# Fitting a minibinder to a Phytophthora MYND-type protein

A phenylalanine sits beside a methionine in a loop of this target, a MYND-type domain-containing protein from Phytophthora. The pair forms a greasy patch in a site otherwise rich in charged and polar residues. Every structure and binding effect described here, however plausible, is computed rather than measured.

Target sequence: MQSACQVCGPRGGVSPEALFKCSRCQGVLYCGREHQTADFPNHKAICKRVKKFRDLMAEEEHKICNAEPDMFTPANAFETEVGLFWGVHSTRPYMRAKVEVIRTLSLMDARPGTEAALAEAMGSLRLCRGDNVGIRELVPTRMLLLGQYQEAYDDYDWGDMDLPYLDVHGADMTEEIPERIYAVFFITCLTHIKMTLANAVKDAITAHELADHASLPAGVTDSLGAFLAPNGQTRSLKELKELHKKLTRQTPEAFALAHSLNSHFWPVMLDPFPLRAWSGNDRLSLAHLRTITLKNSQPWKAPLLLHLWAALKLKTLLREAVEAVVVAGQVAVVVEDEELRPGQLHHGAMMM

Starting binder, 81 residues: MKRIRRDRLDRRELTEKEREKIKENLRRAVKRWAESKGKLMSREELERGLQRIIDGASPDPEDAKELLKEMRKLIEEALSQ

This is the structural model for those sequences.
């Protein structure tokens, strides 16, 4: 996600240093007052909503810090109950207000709002390790939007369980996709990471070949830079080609695994008109409903993900057509060849 | 390599430090209740209040069960002196 004017967008060519934040919410950027004024009808309601819930959060924080202690209420939960907030009943209005700030900032679809939403989400997880408000799923997706790929990957492979918040420990992002059952949002974030790494490796191969020696692509982020040049040493062309082959295989594997775990995720996230699939007559699963509620703030608007979805749909339709032909051919073969049993040949899967 | 797989992101085991903090809160509340000789609230009101603390702090049902056992033990010990 680039720093961009809400009106110009990322193609406006405005230097990040020339952009200024909305002073009220600090969640969006403008190149000048003319564009700020033009965006105001679209921004006003969401800006006021952020202000409202920040003010409520501050009011509830003041109540927590100045609480009359009783049997179940500490004098200041911020001093004594970090990690256990939801268990202290007086902290719950504060935590609810914080969730509203996070969600409202995420709806702005802007870099400063995303940075602030991530900071507040990490604060929520630090205060309430059990995540009773259910904010954790927004963390890796915010990290991906900000180019924090190592941090998002490490979120899958949780570090020290004794830490009050997420620990970034530098796990090997090229590892095989684990065989265990996962939360769908971890596998979908992993798909994005594998795709991003594959593209970064491809760009590094091109840079290496153009320079006729080890070279990094221009504009590489710290997270991808460390991946491409571990310990400051740029990977060899041979290593890059091996990694590219591995990651190019892993990307569609992760994509297909995510689809198998929740067949609604990619259609909802990649369809430009997500609500048309959710007519009032459809019976929605919990996984489907949860996917719909997360749509507005996701990093899934990538051309490669749309290509992978189209390829998966085509591959699925072709497999079904081949299976129908094999079943029809197997009935004919069984009539002509007594050694074949019905049904034993109908699994001739078209791979890919 | 750490291989924690999170198929249920809303469920998280308590750390030993977190368990001990919750137990300390339980001990403090039960001690104060026992010293009041029931004048602050009934045993049932105490148990409901402590149940809400345990449930709010312990998203893992197995941790909640163990802390509920600890709560009941503390109450019985306080009543027996």
């Amino acid at each position: 996600m680039q720093s961009a004017c809400q009106v110009c967008g990322p193609r406006g060519g405005v230097s990040p240093e020339a952009l200024f934040k909305c002073s009220r919410c600090q969640g969006v950027l403008y190149c000048g007052r003319e564009h700020q004024t033009a965006d105001f009808p679209n921004h006003k309601a969401i800006c006021k909503r952020v202000k409202k819930f920040r003010d409520l959060m501050a009011e509830e924080e003041h109540k927590i810090c100045n609480a009359e202690p009783d049997m179940f209420t500490p004098a200041n939960a911020f001093e004594t109950e970090v990690g256990l907030f939801w268990g202290v009943h007086s902290t719950r209005p504060y935590m609810r207000a914080k969730v509203e700030v996070i969600r409202t900032l995420s709806l702005m679809d802007a870099r400063p709002g995303t940075e602030a939403a991530l900071a507040e989400a990490m604060g929520s997880l630090r205060l309430c390790r059990g995540d009773n408000v259910g904010i954790r799923e927004l963390v890796p997706t915010r990290m991906l939007l900000l180019g924090q790929y190592q941090e998002a990957y490490d979120d899958y492979d949780w570090g020290d369980m004794d830490l009050p918040y997420l620990d970034v420990h530098g796990a090997d992002m090229t590892e095989e996709i684990p065989e265990r059952i996962y939360a769908v949002f971890f596998i979908t974030c992993l798909t994005h990471i594998k795709m991003t790494l594959a593209n970064a490796v491809k760009d590094a191969i091109t840079a290496h070949e153009l320079a006729d020696h080890a070279s990094l692509p221009a504009g590489v982020t710290d997270s991808l830079g460390a991946f491409l040049a571990p310990n400051g040493q740029t990977r060899s062309l041979k290593e890059l080609k091996e990694l590219h082959k591995k990651l190019t295989r892993q990307t569609p594997e992760a994509f297909a695994l995510a689809h198998s775990l929740n067949s609604h995720f990619w259609p909802v996230m990649l369809d430009p008109f997500p609500l048309r699939a959710w007519s009032g007559n459809d019976r929605l699963s919990l996984a489907h409903l949860r996917t719909i509620t997360l749509k507005n703030s996701q990093p899934w608007k990538a051309p490669l993900l749309l290509h992978l979805w189209a390829a998966l749909k085509l591959k699925t339709l072709l497999r079904e057509a081949v299976e129908a032909v094999v079943v029809a051919g197997q009935v004919a073969v069984v009539v002509e060849d007594e050694e074949l049993r019905p049904g034993q040949l109908h699994h001739g899967a078209m791979m890919m | 390599m750490k291989r924690i797989r999170r198929d249920r992101l809303d469920r998280r085991e308590l750390t030993e430090k977190e368990r001990e903090k919750i137990k300390e809160n339980l001990r403090r509340a039960v001690k104060r209740w026992a010293e009041s000789k029931g004048k602050l609230m009934s045993r049932e009101e105490l148990e409901r209040g402590l149940q809400r603390i345990i449930d709010g702090a312990s998203p893992d049902p197995e941790d909640a069960k163990e802390l509920l056992k600890e709560m009941r033990k503390l109450i019985e010990e306080a009543l027996s002196q």

Each mutant is made from the best design so far and compared with it.

## The binder's loops

What happens when binder Met1, which has no lasting target contact, changes to Glu?

Result: Predicted affinity is essentially unchanged, and the replacement is not kept. The binder shifts, but Glu1 finds no steady partner either.

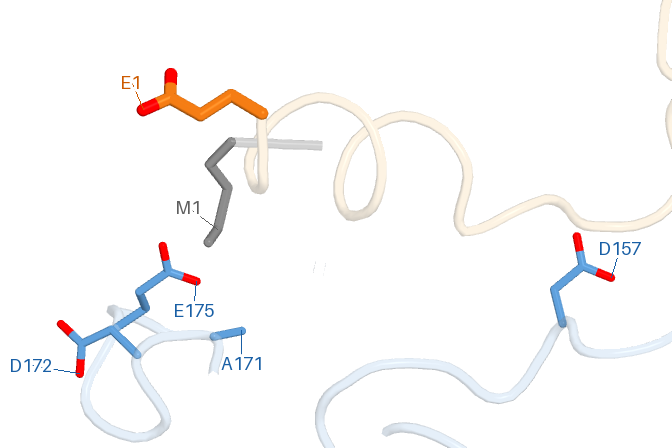
Met1 to Glu, with the old side chain in gray, the new one in orange, and target Asp157, Asp172 and Glu175 in blue. Each close-up shows one of several predicted models, with close polar atoms joined by dashes; the text goes by what most predictions agree on, which may be fewer bonds.

Binder Met41 rests against target Met71 and Phe72. How does Met41 to Trp fare?

Result: It is computed to be unfavorable. The binder can no longer be placed reliably, perhaps because a rigid indole fits this patch less well than a flexible methionine.

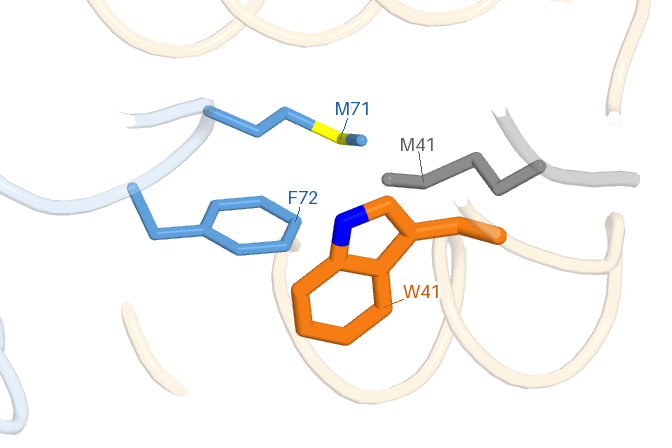
Met41 to Trp beside target Met71 and Phe72.

Binder Arg6 lies against target Phe186. What does Arg6 to Val do?

Result: Predicted affinity decreases, and no dependable complex emerges. Valine may lack the reach or charge this position needs.

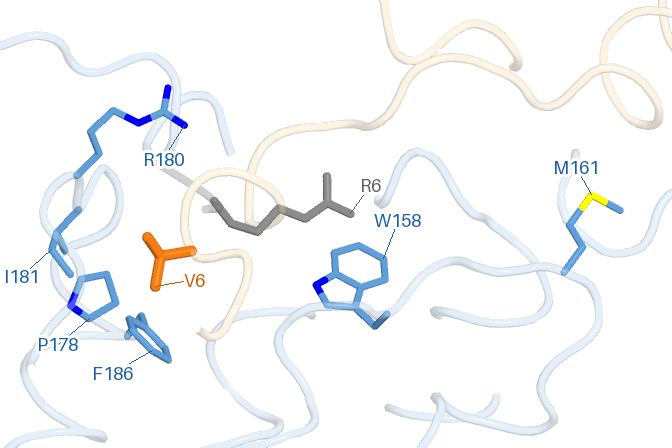
Arg6 to Val, with target Trp158, Ile181 and Phe186.

## Along the two helices

In the binder's first helix, Lys21 forms a salt bridge with target Glu81 and a hydrogen bond to the backbone of target Thr80. Both it and Ile22 touch target Leu84. What follows from Lys21 to Trp with Ile22 to Tyr?

Result: The pair is strongly disfavored by the calculation, which leaves the binder's position uncertain. Losing the salt bridge and crowding Leu84 are both plausible causes, but the replacements cannot be separated.

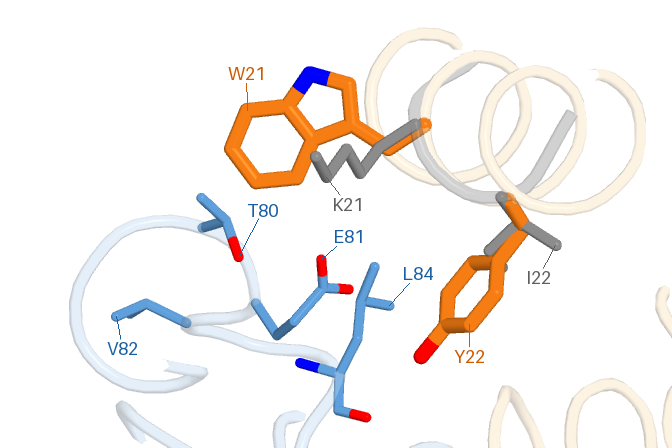
Lys21 to Trp and Ile22 to Tyr, overlaid on the earlier pose near target Thr80, Glu81 and Leu84.

Binder Leu46, in the second helix, contacts target Phe72, while Gly56 grazes target Trp86, Gly87, Arg92 and Asn132. What about Leu46 to Val with Gly56 to Ser?

Result: This mutant is much less likely to bind, by the model, and has no convincing placement. Valine may fall short of Phe72, or serine may crowd a spot where glycine fits.

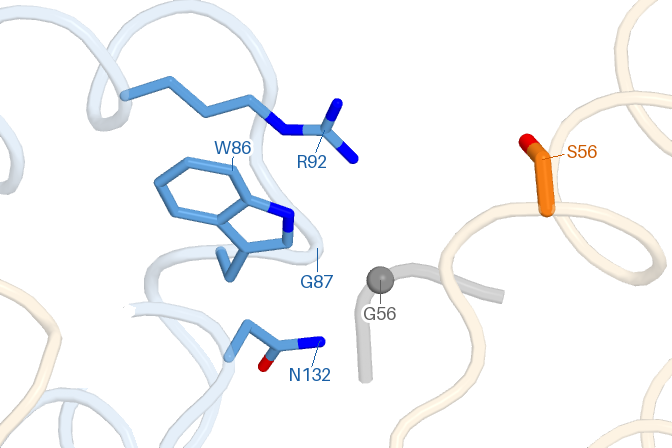
Gly56 to Ser, overlaid on the earlier pose among target Trp86, Gly87, Arg92 and Asn132.

Binder Lys2, in the opening loop, brushes target Gly159, Asp160 and Met161. Arg32, in the first helix, just reaches target Asp70 and Met71. How do Lys2 to Arg and Arg32 to Glu fare together?

Result: Predicted affinity increases greatly, and both replacements are carried forward. Arg2 has no stable contact, while Glu32 settles against Met71. As the binder moves, its Ala29 meets target Phe72 and its Ser58 hydrogen-bonds to target Asn132, while its Leu46 leaves Phe72 and its Pro59 leaves target Gly130. This reseating may explain the gain, though neither replacement can claim it alone.

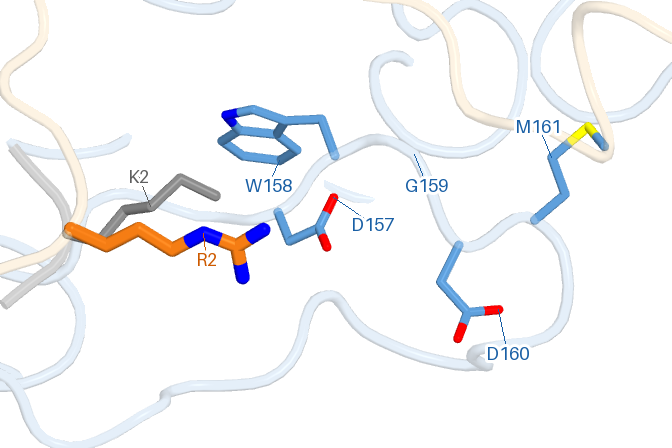
Lys2 to Arg, with the target stretch from Asp157 to Met161.

Glu18, in the binder's first helix, forms a salt bridge with target Arg129. What is the effect of Glu18 to Tyr?

Result: It is computed to be highly unfavorable, with no trustworthy pose. The likely reason is that a bulky, neutral ring cannot replace a carboxylate as the arginine's partner.

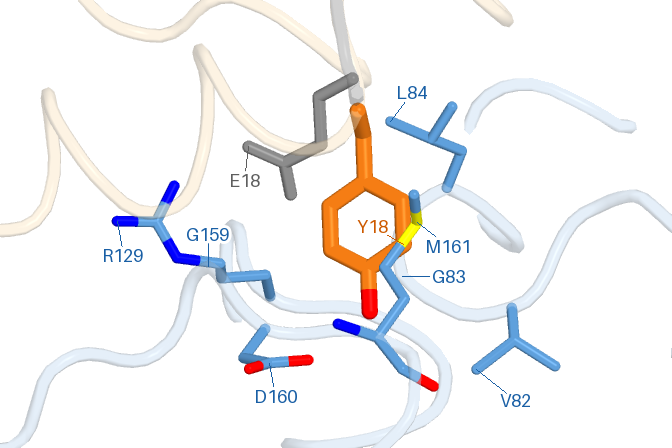
Glu18 to Tyr, overlaid on the earlier pose near target Leu84, Arg129 and Asp160.

Farther along that helix, Ala29 nestles against target Met71 and Phe72, and Glu32 against Met71. What comes of Ala29 to Leu with Glu32 to Gln?

Result: Predicted affinity decreases sharply, and the complex becomes poorly defined. Glutamine is close to glutamate in size, so crowding by leucine is the likelier cause, although it is not tested alone.

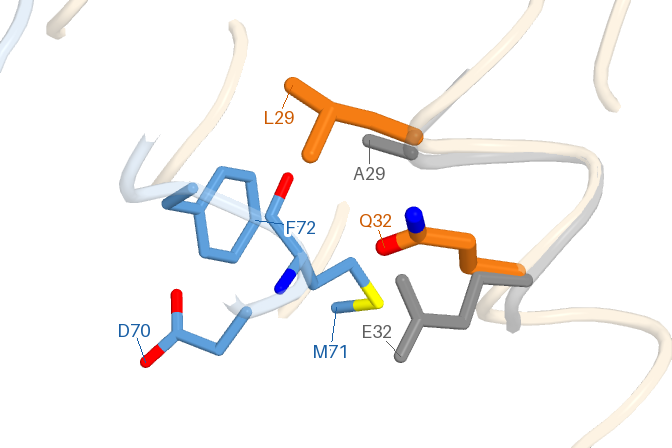
Ala29 to Leu and Glu32 to Gln, overlaid on the earlier pose beside target Asp70, Met71 and Phe72.

## Around target Gly130 and Asn132

Binder Leu9, in the opening loop, now touches target Arg136, and Asp55, in the second helix, skims target Asn132. How does Leu9 to Thr with Asp55 to Val turn out?

Result: The calculation disfavors it. Neither new residue holds a target contact. In the shifted pose, binder Leu46 regains target Phe72, but binder Ala29 loses it and binder Ser58 loses its bond to Asn132. Those losses may add to the cost of removing the leucine's packing.

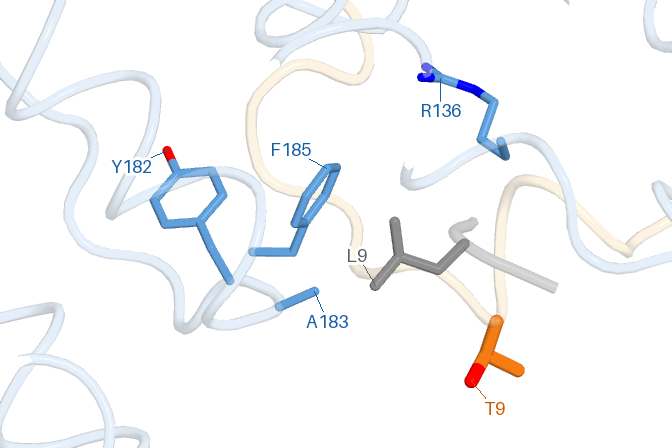
Leu9 to Thr, with target Arg136, Tyr182 and Ala183.

Binder Ser58, a loop residue, sits against target Gly130 and hydrogen-bonds to its backbone and to target Asn132. What does Ser58 to Asn bring?

Result: It is computed to be favorable, and this becomes the best design so far. Asn58 keeps both interactions with Gly130 but drops the bond to Asn132. The pose adjusts, bringing binder Glu18 against target Arg129 and taking binder Arg52 off target His89. The longer amide may reach Gly130 more comfortably, but the contacts alone do not explain the gain.

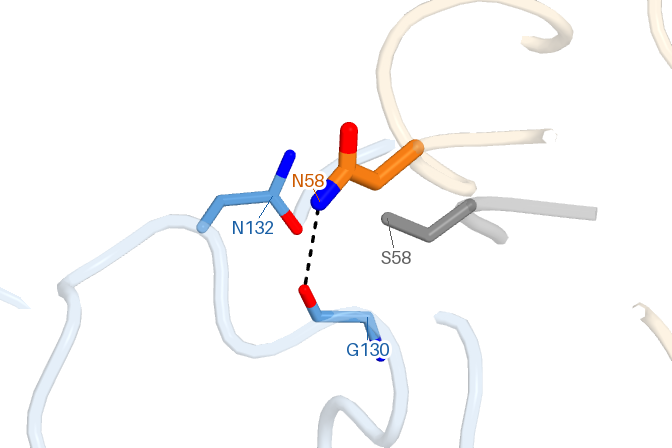
Ser58 to Asn beside target Gly130 and Asn132.

## The opening loop and the Met71–Phe72 patch

Binder Ile4 now leans on target Asp155, while Leu50, in the second helix, scarcely meets target Phe72. What happens with Ile4 to Tyr and Leu50 to Tyr?

Result: The mutant is less likely to bind, by the model. Tyr4 moves to target Pro178 and Ile181. Binder Tyr50 and Leu46 engage Phe72, while binder Ala29 parts from it. The rings may gain their contacts by displacing the binder.

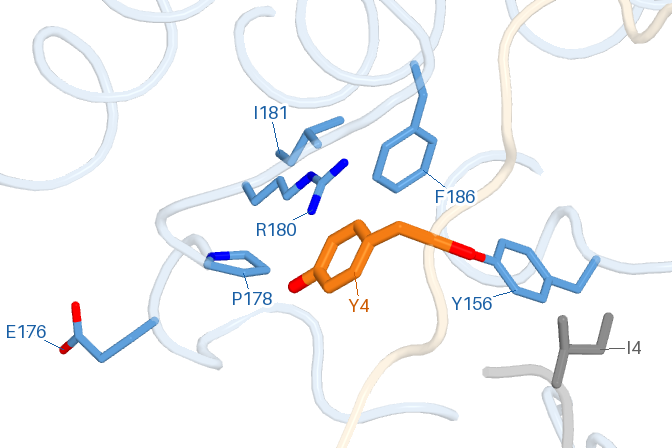
Ile4 to Tyr near target Pro178 and Ile181, with the old binder overlaid on the new pose.

Binder Arg12 touches target Arg129 and Gly130, hydrogen-bonding to the Arg129 backbone while bringing two positive charges close. Binder Glu32 touches target Met71 and now bonds to its backbone. What about Arg12 to Tyr with Glu32 to Leu?

Result: Predicted affinity stays about level, so neither is kept. The pose shifts, with Tyr12 against Gly130, Leu32 against Met71 and both hydrogen bonds gone. Relief of charge repulsion may offset their loss.

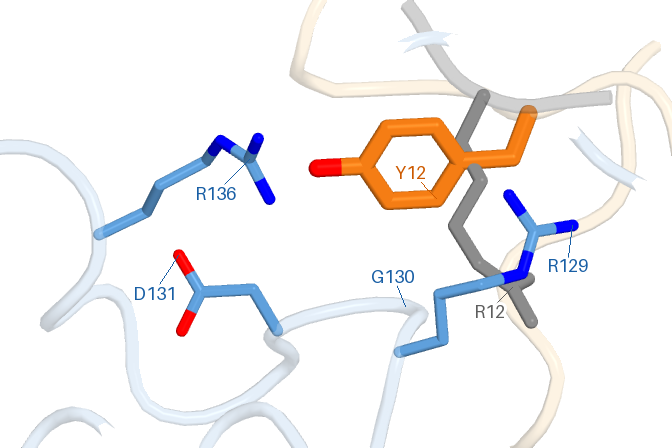
Arg12 to Tyr, with target Arg129, Gly130 and Arg136.

Gly49, in the binder's second helix, makes only glancing contact with target Phe72. How does Gly49 to Ile fare?

Result: Predicted affinity decreases. Binder Ile49 and Leu46 both press on Phe72, but binder Trp33 loses target Met71. The added bulk probably nudges the binder into a poorer fit.

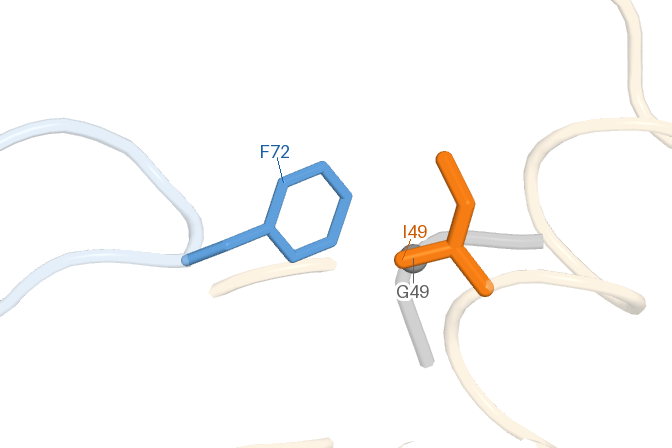
Gly49 to Ile beside target Phe72.

Binder Arg6 now only brushes target Asp155. What does Arg6 to Lys change?

Result: The calculation treats it as neutral, and arginine stays. Lys6 has no persistent contact. Given the earlier valine result, length or positive charge may matter here, though the contacts do not show why.

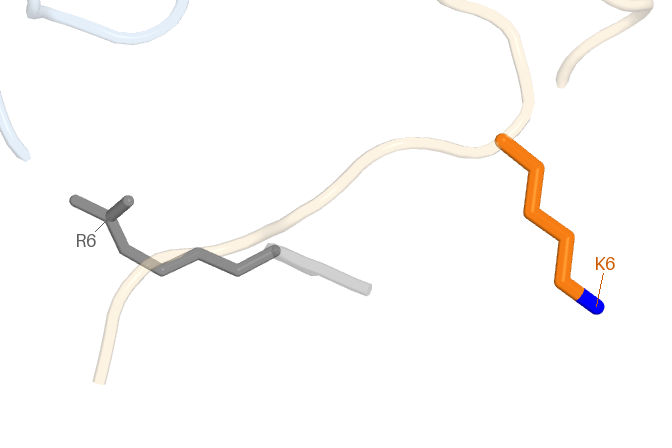
Arg6 to Lys, with the old binder overlaid on the new pose.

## The whole interface

The best design overall carries Lys2 to Arg, Arg32 to Glu and Ser58 to Asn. Its interface is confidently modelled, and its predicted binding is far better than that of the start.

Final sequence: MRRIRRDRLDRRELTEKEREKIKENLRRAVKEWAESKGKLMSREELERGLQRIIDGANPDPEDAKELLKEMRKLIEEALSQ

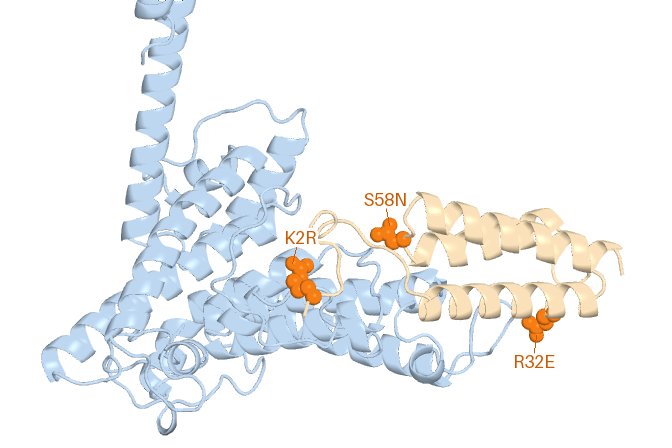
The final complex, with the target in pale blue, the binder in pale orange and the side chains that differ from the start as orange spheres.

The predictions favor a snug nonpolar cradle for target Met71 and Phe72, built from binder Ala29, Trp33, Leu40, Met41 and Ile53. Binder position 32 seems to need packing on Met71 more than a negative charge. On the polar side, they favor an acid at binder position 18 for target Arg129, binder Lys21 and Asn25 for target Glu81, and Asn at binder position 58 for the backbone of target Gly130. Binder position 6 appears to suit a long, basic side chain.

They disfavor extra bulk at binder positions 41 and 49 and, on the weaker evidence of paired replacements, at 21, 22, 29, 50 and 56. Around target Phe72 especially, they favor preserving the fit over adding a larger side chain for one more contact.